# Designing an antibody Fv against a MoaD/ThiS family protein

This site on a MoaD/ThiS family protein from Caldalkalibacillus mixes two kinds of chemistry. Aromatic and aliphatic side chains lie exposed on strands and loops, among acidic and basic residues. A binder has to cover the hydrophobic surface while leaving the charged groups with partners or access to water.

Target sequence: MHIYLRAYGHLEHYLQQGEYAGDDQQWVKLKTDSLSIKSIIRSLGIPDQEVCFLVRNGEFMDWDEQVQEGDRIELIPPIEGG

Starting Fv: VH: QVQLQESGPGLVAPSQSLSITCTVSGFSLTNYAVNWVRQPPGKGLEWLGMISVSGSTYYNSALKSRLSISKDNSKSQVFLKMNSLHTDDTARYYCARVDAFFLAYWGQGTTLTVSS VL: DIVLTQSPASLSASVGETVTITCRASGNIKGVLAWYQQKQGKSPQLLVYYATLLADGVPSRFSGSGSGTQYSLKINSLQPDDFGSYYCQHKDNETGTFGGGTKLEIK

Modelled complex:
């Protein structure tokens, strides 16, 4: 199964070694046999507490939702007030 | 380069219907959601609705009964339709691409005037 | 539905000054808030998303802050190019509410 990831803020560090896909080169293509977004994030070396929001295909994703072939998932770091 | 361009009728009579087309380039509608926003002359921004990558649609609750958003991925087009127009619907209408859930790239907008 | 109240509605400041614009939400929006700049006669541009993250290409003299119901956009060392209107926005999957806007006029 293939999915596509983008990360924002300091989370970009965890995707620097990824295979970038598509015309715009904004997405990292990931091959995975996992349906769990938590497992996928952990496999990238990202601690659970470093991702605050998940956006799947332009909509907020709950952590217990299953990943599907071709999903585009954006990882948002914790929001800190100033 | 990412571009969005709105096109519409310009002038429409009250009680008629509006159809505006957003033509996109530099990205695929299979990869990014699109929102619609309007701005009446001299006033603020009003969110109208969105269409997700999968084609799910969501609308401003105050306008929901009159709005319809659809798209054609193969033509790179998103469509906004609004029925039962009032003069208060006079505004500049924008489409915008979503990055990280917010409106990162905007079209230049197209003006709709609702007048007799 | 969440209502966003921006203040002030308009503001005059001189080049080089620092200004702060506020956005108050009617309920906890958990930092799901963006700021947009709209220059006269132009389309809006995303400045800040998720309350604190700068969009690509936005100068570091812009900063966002806040949590819960209280959010702010701070502009350090105002430049002539910064005049225009500023809008906050909260979104969820079913809504995309904007604040009423703040007009920033350069003296």
């Amino acid at each position: 199964m293939h999915i596509y990831l983008r990360a924002y803020g300091h989370l970009e560090h965890y995707l620097q070694q990824g295979e970038y896909a598509g015309d715009d080169q904004q997405w990292v293509k990931l091959k995975t046999d996992s349906l769990s977004i938590k497992s996928i994030i952990r496999s990238l070396g990202i601690p659970d507490q470093e991702v605050c929001f998940l956006v799947r295909n332009g909509e907020f994703m709950d952590w217990d939702e299953q990943v599907q072939e071709g999903d585009r998932i954006e990882l948002i770091p914790p929001i800190e007030g100033g | 380069q990412v571009q969005l361009q709105e096109s519409g009728p310009g002038l429409v009579a009250p009680s008629q219907s509006l159809s505006i087309t957003c033509t996109v380039s530099g990205f695929s509608l299979t990869n990014y959601a699109v929102n619609w926003v309007r701005q009446p002359p001299g006033k603020g921004l009003e969110w109208l609705g969105m269409i997700s990558v999968s084609g799910s649609t969501y609308y401003n609750s105050a306008l929901k009964s009159r709005l319809s958003i659809s798209k054609d991925n193969s033509k790179s087009q998103v469509f906004l339709k609004m029925n039962s127009l009032h003069t208060d619907d006079t505004a500049r209408y924008y489409c915008a691409r979503v990055d990280a859930f917010f409106l990162a790239y905007w079209g230049q907008g197209t003006t709709l005037t609702v007048s007799s | 539905d969440i209502v966003l109240t921006q203040s002030p509605a308009s503001l005059s400041a001189s080049v080089g000054e620092t200004v702060t614009i506020t956005c108050r939400a009617s309920g906890n929006i958990k930092g799901v808030l963006a700021w947009y700049q709209q220059k006269q006669g132009k389309s809006p541009q995303l400045l800040v998303y998720y309350a604190t993250l700068l969009a690509d290409g936005v100068p570091s003299r812009f900063s966002g802050s806040g949590s819960g119901t209280q959010y702010s956009l701070k502009i350090n060392s105002l430049q002539p190019d910064d005049f225009g209107s500023y809008y906050c926005q909260h979104k969820d999957n079913e809504t995309g509410t904007f604040g009423g806007g703040t007009k920033l006029e350069i003296k």

All structures and binding effects described here are computed predictions, not measurements. Numbering runs sequentially along each chain and follows no antibody scheme. Binder residues are marked heavy-chain or light-chain, and each trial is compared with the reference, meaning the best design up to that point.

At the start, the light chain covers target Tyr8, Phe53, Phe60, Ile76, Pro77 and Ile79. The heavy chain shares Tyr8 and Phe60 and makes polar contacts with target Arg6, Asp24, Glu59 and Arg72.

## Trial 1: heavy-chain V53T

If the binder takes on heavy-chain V53T, its engagement with the target will likely be preserved. Valine and threonine both rest against target Asn57 from CDR-H2. They are similar in shape, and the added hydroxyl finds no hydrogen bond to the target. The starting design remains the reference.

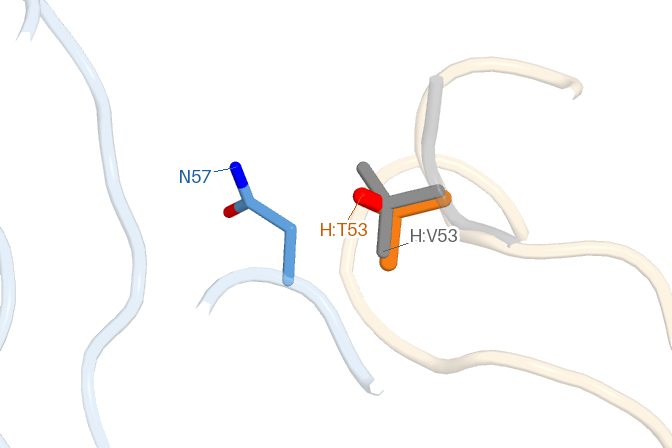
Heavy-chain V53T beside target Asn57, with the old side chain in gray, the new one in orange and target residues in blue. Throughout, dashed lines are the polar contacts of just the one model drawn; a bond that most other predictions lack is treated as absent in the text.

## Trial 2: heavy-chain S56A

In the heavy-chain S56A variant, the predicted interaction is unchanged. This CDR-H2 position only grazes target Glu59 with either residue, so the serine hydroxyl appears to contribute little. The substitution is not kept.

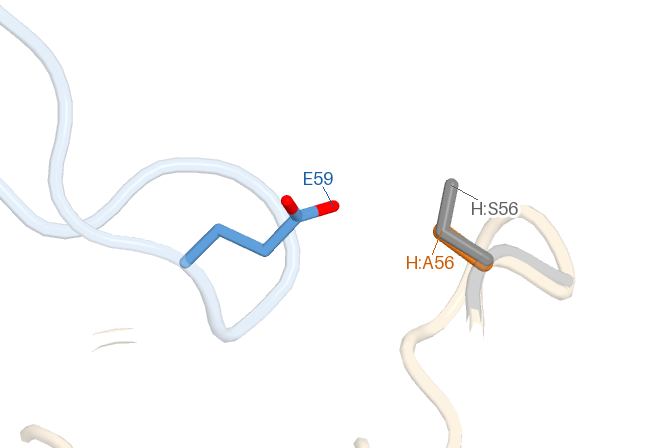
Heavy-chain S56A near target Glu59.

## Trial 3: light-chain V32M

With light-chain V32M in place, the binder is expected to hold the target more loosely. Methionine in CDR-L1 still meets target Phe53 and Phe60, as valine does. However, light-chain Tyr50 loses Phe60 and heavy-chain Phe101 loses target Gly58, suggesting that the longer side chain crowds its neighbours. Valine stays.

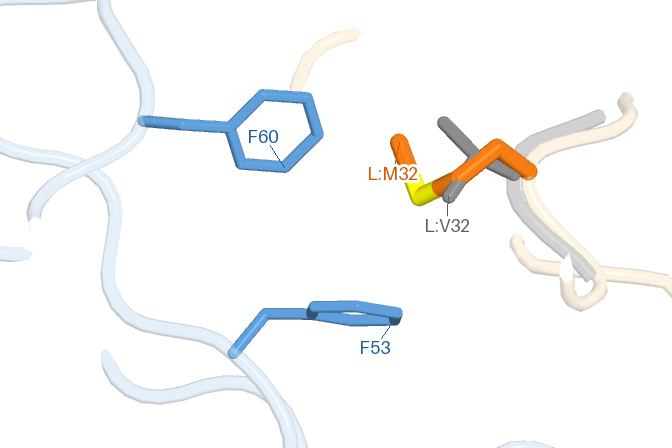
Light-chain V32M against target Phe53 and Phe60.

## Trial 4: light-chain K30R and Y49F

Versus the reference, light-chain K30R with Y49F is predicted to bind better. In CDR-L1, lysine only skims target Phe53 and Ile79, whereas arginine settles against Phe53, plausibly because its flat guanidinium group suits an aromatic ring. At framework position 49, phenylalanine keeps the contact with target Tyr8 and sheds a hydroxyl that has no hydrogen bond to the target.

Neither substitution is tested alone, so the gain belongs to the pair. Both enter the new reference, although heavy-chain Ser52 loses its hydrogen bond to target Glu59.

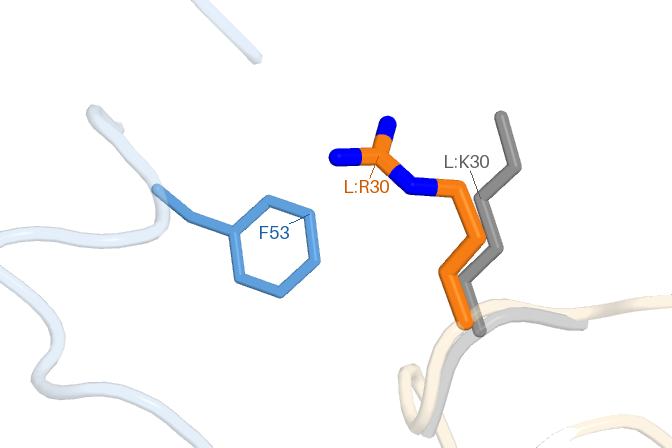
Light-chain K30R beside target Phe53.

## Trial 5: heavy-chain F101Y and light-chain Y50H

If the binder takes on heavy-chain F101Y and light-chain Y50H, its engagement will likely be severely impaired. The CDR-H3 tyrosine covers target Val55, Gly58, Glu59 and Phe60, as phenylalanine does. The CDR-L2 histidine keeps target Phe53 and Ile76 but gives up Phe60, and light-chain Arg30 slips off Phe53.

Both substitutions add polarity over a largely hydrophobic patch, which may be the cost, but their effects cannot be separated. Neither is kept.

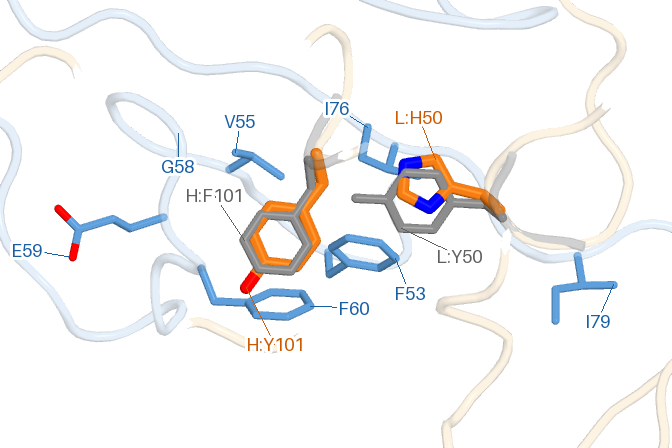
Heavy-chain F101Y and light-chain Y50H around target Phe53, Val55, Phe60 and Ile76.

## Trial 6: heavy-chain D99E

In the heavy-chain D99E variant, the modelled interaction is weakened. The salt bridge from CDR-H3 to target Arg6 survives, while heavy-chain Tyr58 loses target Glu59 and heavy-chain Tyr32 stops packing on target Asp24. The extra methylene may shift the heavy chain to accommodate the same charge pair, though the contacts do not establish the cause. Aspartate stays.

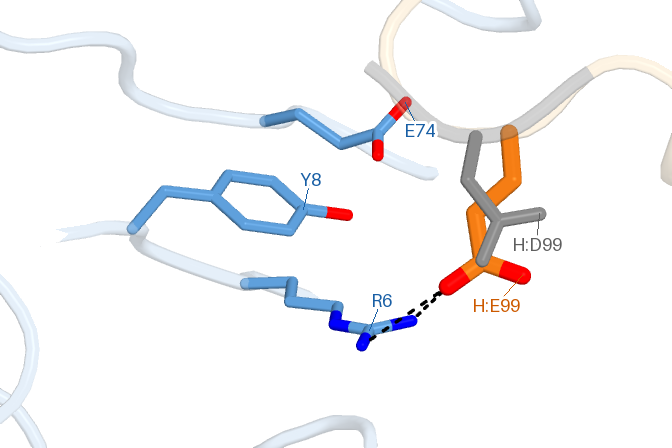
Heavy-chain D99E near target Arg6, Tyr8 and Glu74.

## Trial 7: light-chain A51V

With light-chain A51V in place, the binder is expected to bind much as before. Alanine at this CDR-L2 position is only marginally in contact with target Ile79, and the larger valine adds no real packing. The reference is unchanged.

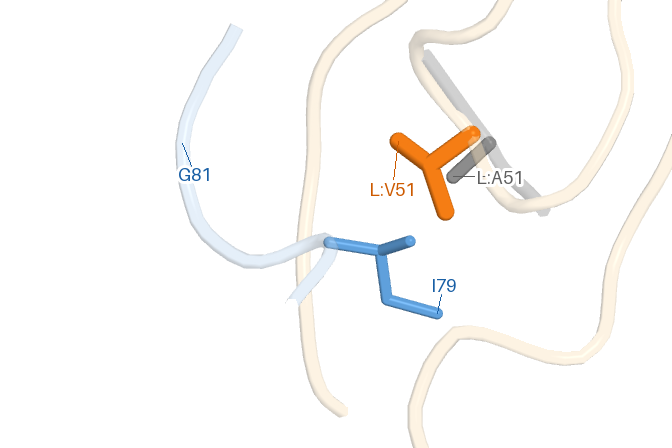
Light-chain A51V near target Ile79 and Gly81.

## Trial 8: heavy-chain S52H

Versus the reference, heavy-chain S52H is predicted to bind about equally well. Serine in CDR-H2 lies against target Glu59. Histidine keeps that contact and also reaches target Asn57, hydrogen bonding to its backbone. Meanwhile, heavy-chain Tyr58 stops packing on Glu59 and heavy-chain Phe101 loses target Val55, so gains and losses may cancel. Serine stays.

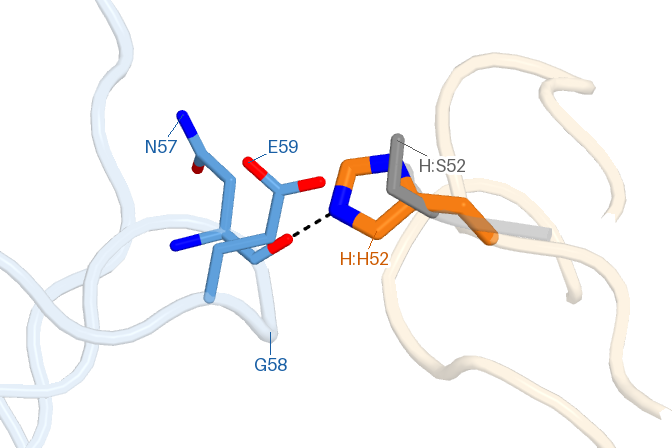
Heavy-chain S52H beside target Asn57, Gly58 and Glu59.

## Trial 9: heavy-chain Y58H and light-chain N93R

If the binder takes on heavy-chain Y58H and light-chain N93R, its engagement will likely be impaired. The CDR-H2 tyrosine packs against and hydrogen bonds to target Glu59, while histidine makes no lasting contact. In CDR-L3, arginine keeps asparagine's hydrogen bond to the target Phe60 backbone, but trades Glu59 for packing on Phe60 and a salt bridge to target Asp62.

Heavy-chain Phe101 also loses target Val55 and Gly58. The new salt bridge is evidently not enough to make the pair favorable, and both substitutions are dropped.

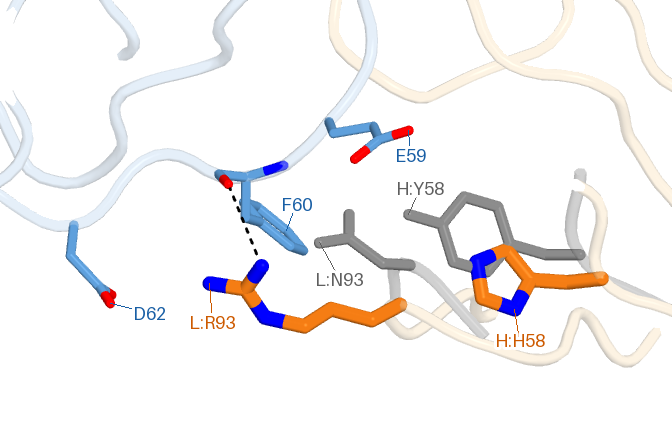
Light-chain N93R and heavy-chain Y58H around target Glu59, Phe60 and Asp62.

## Trial 10: light-chain F49W

In the light-chain F49W variant, the computed interaction is weakened. Tryptophan meets target Tyr8 just as phenylalanine does, and new hydrogen bonds even appear from heavy-chain Tyr32 to target Arg6 and from light-chain Thr52 to the target Glu80 backbone. The contacts do not explain the decline, though the larger ring may fit this framework position poorly. Phenylalanine stays.

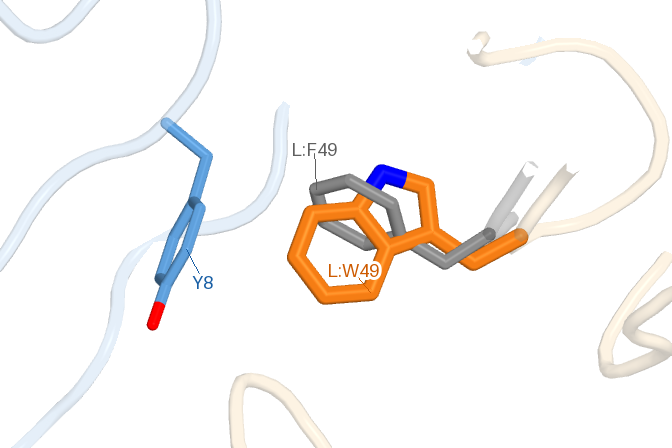
Light-chain F49W against target Tyr8.

## Trial 11: heavy-chain V53T and light-chain V32F

With heavy-chain V53T and light-chain V32F in place, the binder is expected to hold the target far more loosely. Threonine keeps target Asn57, and phenylalanine keeps target Phe53 and Phe60. But light-chain Arg30 loses Phe53, and light-chain Tyr50 loses Phe60.

V53T alone is neutral in the starting design, so V32F is the likelier cause. As with methionine, added bulk here seems to displace neighbouring side chains. Neither substitution is kept.

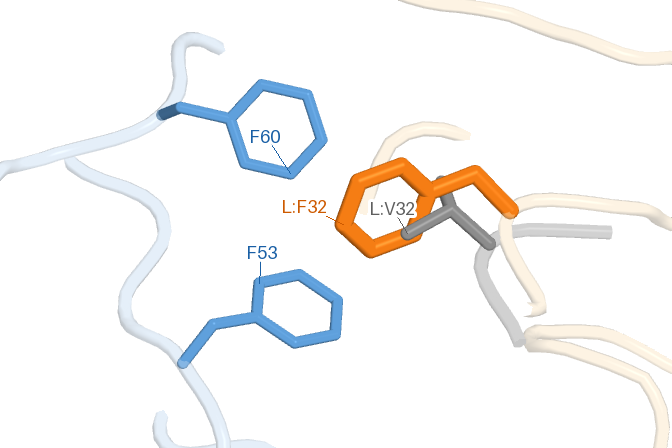
Light-chain V32F against target Phe53 and Phe60.

## Trial 12: heavy-chain S56G

Versus the reference, heavy-chain S56G is predicted to bind about as well. Glycine removes the faint contact with target Glu59 at no apparent cost. Together with the alanine result, this suggests that the side chain is dispensable. The reference is unchanged.

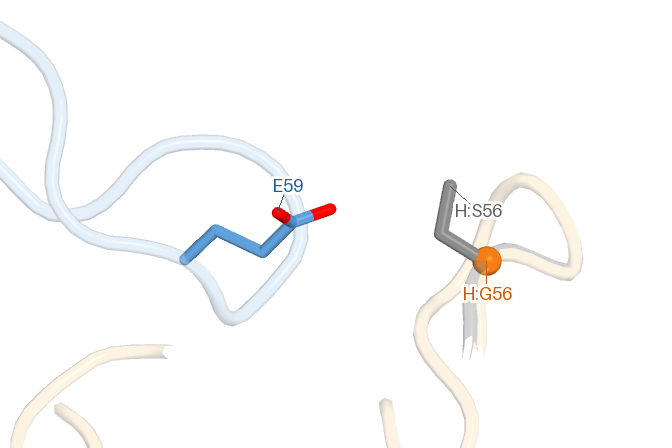
Heavy-chain S56G near target Glu59.

## Trial 13: heavy-chain N31G and Y32K

If the binder takes on heavy-chain N31G and Y32K, its engagement will likely be sharply reduced. In CDR-H1, asparagine packs against and hydrogen bonds to target Arg72, and tyrosine does the same with target Asp24 and Trp27. Glycine makes no stable contact, while lysine only brushes Trp27 and forms no salt bridge with Asp24.

The loop loses nearly all its hold, which probably explains the result, though each substitution's share is unknown. Both are dropped.

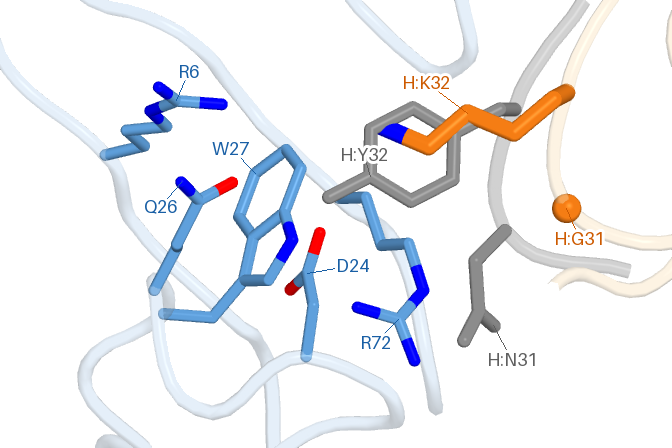
Heavy-chain Y32K and N31G near target Asp24, Trp27 and Arg72.

## Trial 14: light-chain R30F and F49W

In the variant with light-chain R30F and F49W, the predicted interaction is weakened. Where arginine lies against target Phe53, phenylalanine only skims Phe53 and Ile79. Tryptophan again retains target Tyr8. Because F49W is already unfavorable alone, R30F cannot be assigned the loss, but it does not rescue the design. Neither is kept.

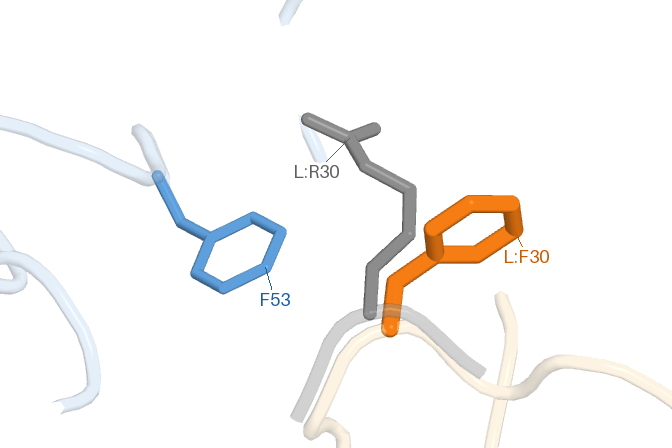
Light-chain R30F near target Phe53.

## Trial 15: light-chain L53P

With light-chain L53P in place, the binder is expected to bind far more weakly. Leucine in CDR-L2 packs against target Pro77, whereas proline has no sustained target contact. Losing that hydrophobic contact probably matters, and proline's constrained backbone may also distort the loop. Leucine stays.

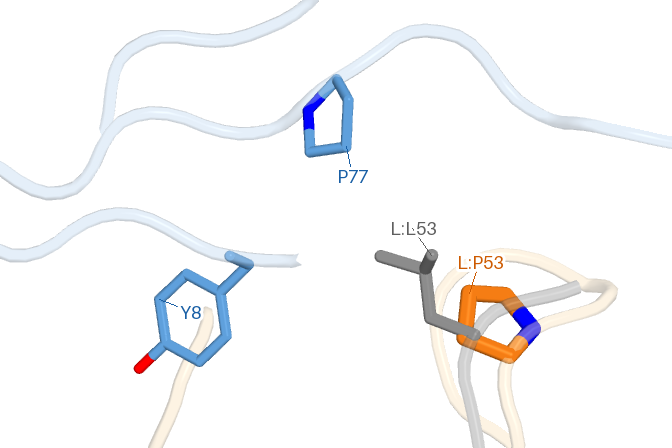
Light-chain L53P near target Tyr8 and Pro77.

## Trial 16: heavy-chain F101I

Versus the reference, heavy-chain F101I is predicted to bind far better. Isoleucine keeps target Val55, Glu59 and Phe60 but no longer touches Gly58, and light-chain Asn93 gains packing on Phe60. A compact, branched side chain may fit this surface better than a ring, although the contacts alone do not account for so large a gain.

Heavy-chain Tyr58 loses target Glu59, and heavy-chain Tyr32 stops packing on target Asp24. These losses also accompany D99E, so they are a poor guide to outcome. F101I enters the reference.

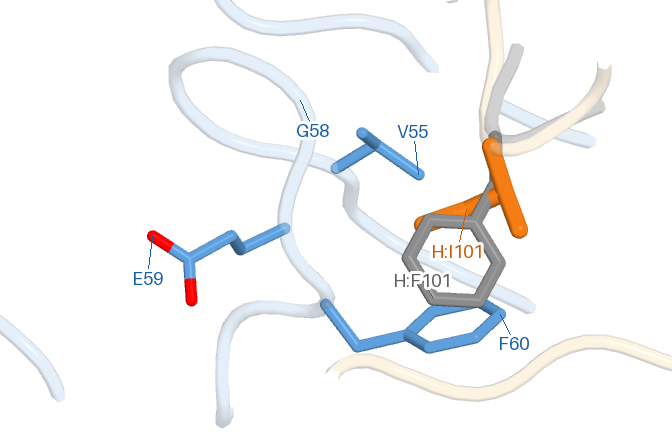
Heavy-chain F101I against target Val55, Gly58, Glu59 and Phe60.

## The resulting design

The best design carries light-chain K30R and Y49F with heavy-chain F101I. It is predicted to bind far better than the start, and its interface is modelled with confidence. Heavy-chain Arg97, still close to the like charge of target Arg6, now forms a salt bridge with target Asp24 and joins heavy-chain Tyr105 in hydrogen bonding to target Gln26.

Final Fv: VH: QVQLQESGPGLVAPSQSLSITCTVSGFSLTNYAVNWVRQPPGKGLEWLGMISVSGSTYYNSALKSRLSISKDNSKSQVFLKMNSLHTDDTARYYCARVDAIFLAYWGQGTTLTVSS VL: DIVLTQSPASLSASVGETVTITCRASGNIRGVLAWYQQKQGKSPQLLVFYATLLADGVPSRFSGSGSGTQYSLKINSLQPDDFGSYYCQHKDNETGTFGGGTKLEIK

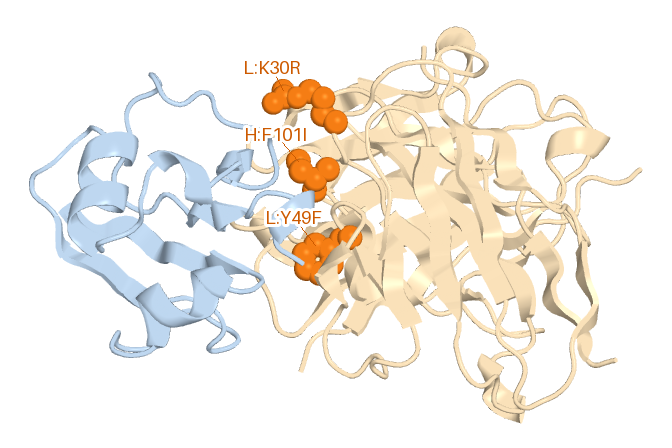
The whole final complex, with the target in pale blue, the binder in pale orange and side chains that differ from the start as orange spheres.

## What this target wants from a binder

The predictions favor closely fitted, moderately sized side chains over target Phe53, Val55 and Phe60: isoleucine at heavy-chain 101 and valine at light-chain 32, alongside light-chain Tyr50. They also favor leucine at light-chain 53 against target Pro77. Light-chain Arg30 on target Phe53 and Phe49 on target Tyr8 are supported as a pair.

On the polar side, the predictions favor the short acid of heavy-chain Asp99 for target Arg6, and keeping heavy-chain Asn31 and Tyr32 for target Arg72, Asp24 and Trp27. Heavy-chain 52, 53 and 56 and light-chain 51 tolerate the substitutions tried, without predicted gain.

The models argue against added bulk at light-chain 32, tryptophan at light-chain 49, proline at light-chain 53, and making heavy-chain 101 and light-chain 50 more polar together. An extra hydrogen bond or salt bridge is no assurance of better predicted binding here, and the fit over the hydrophobic patch appears to matter more.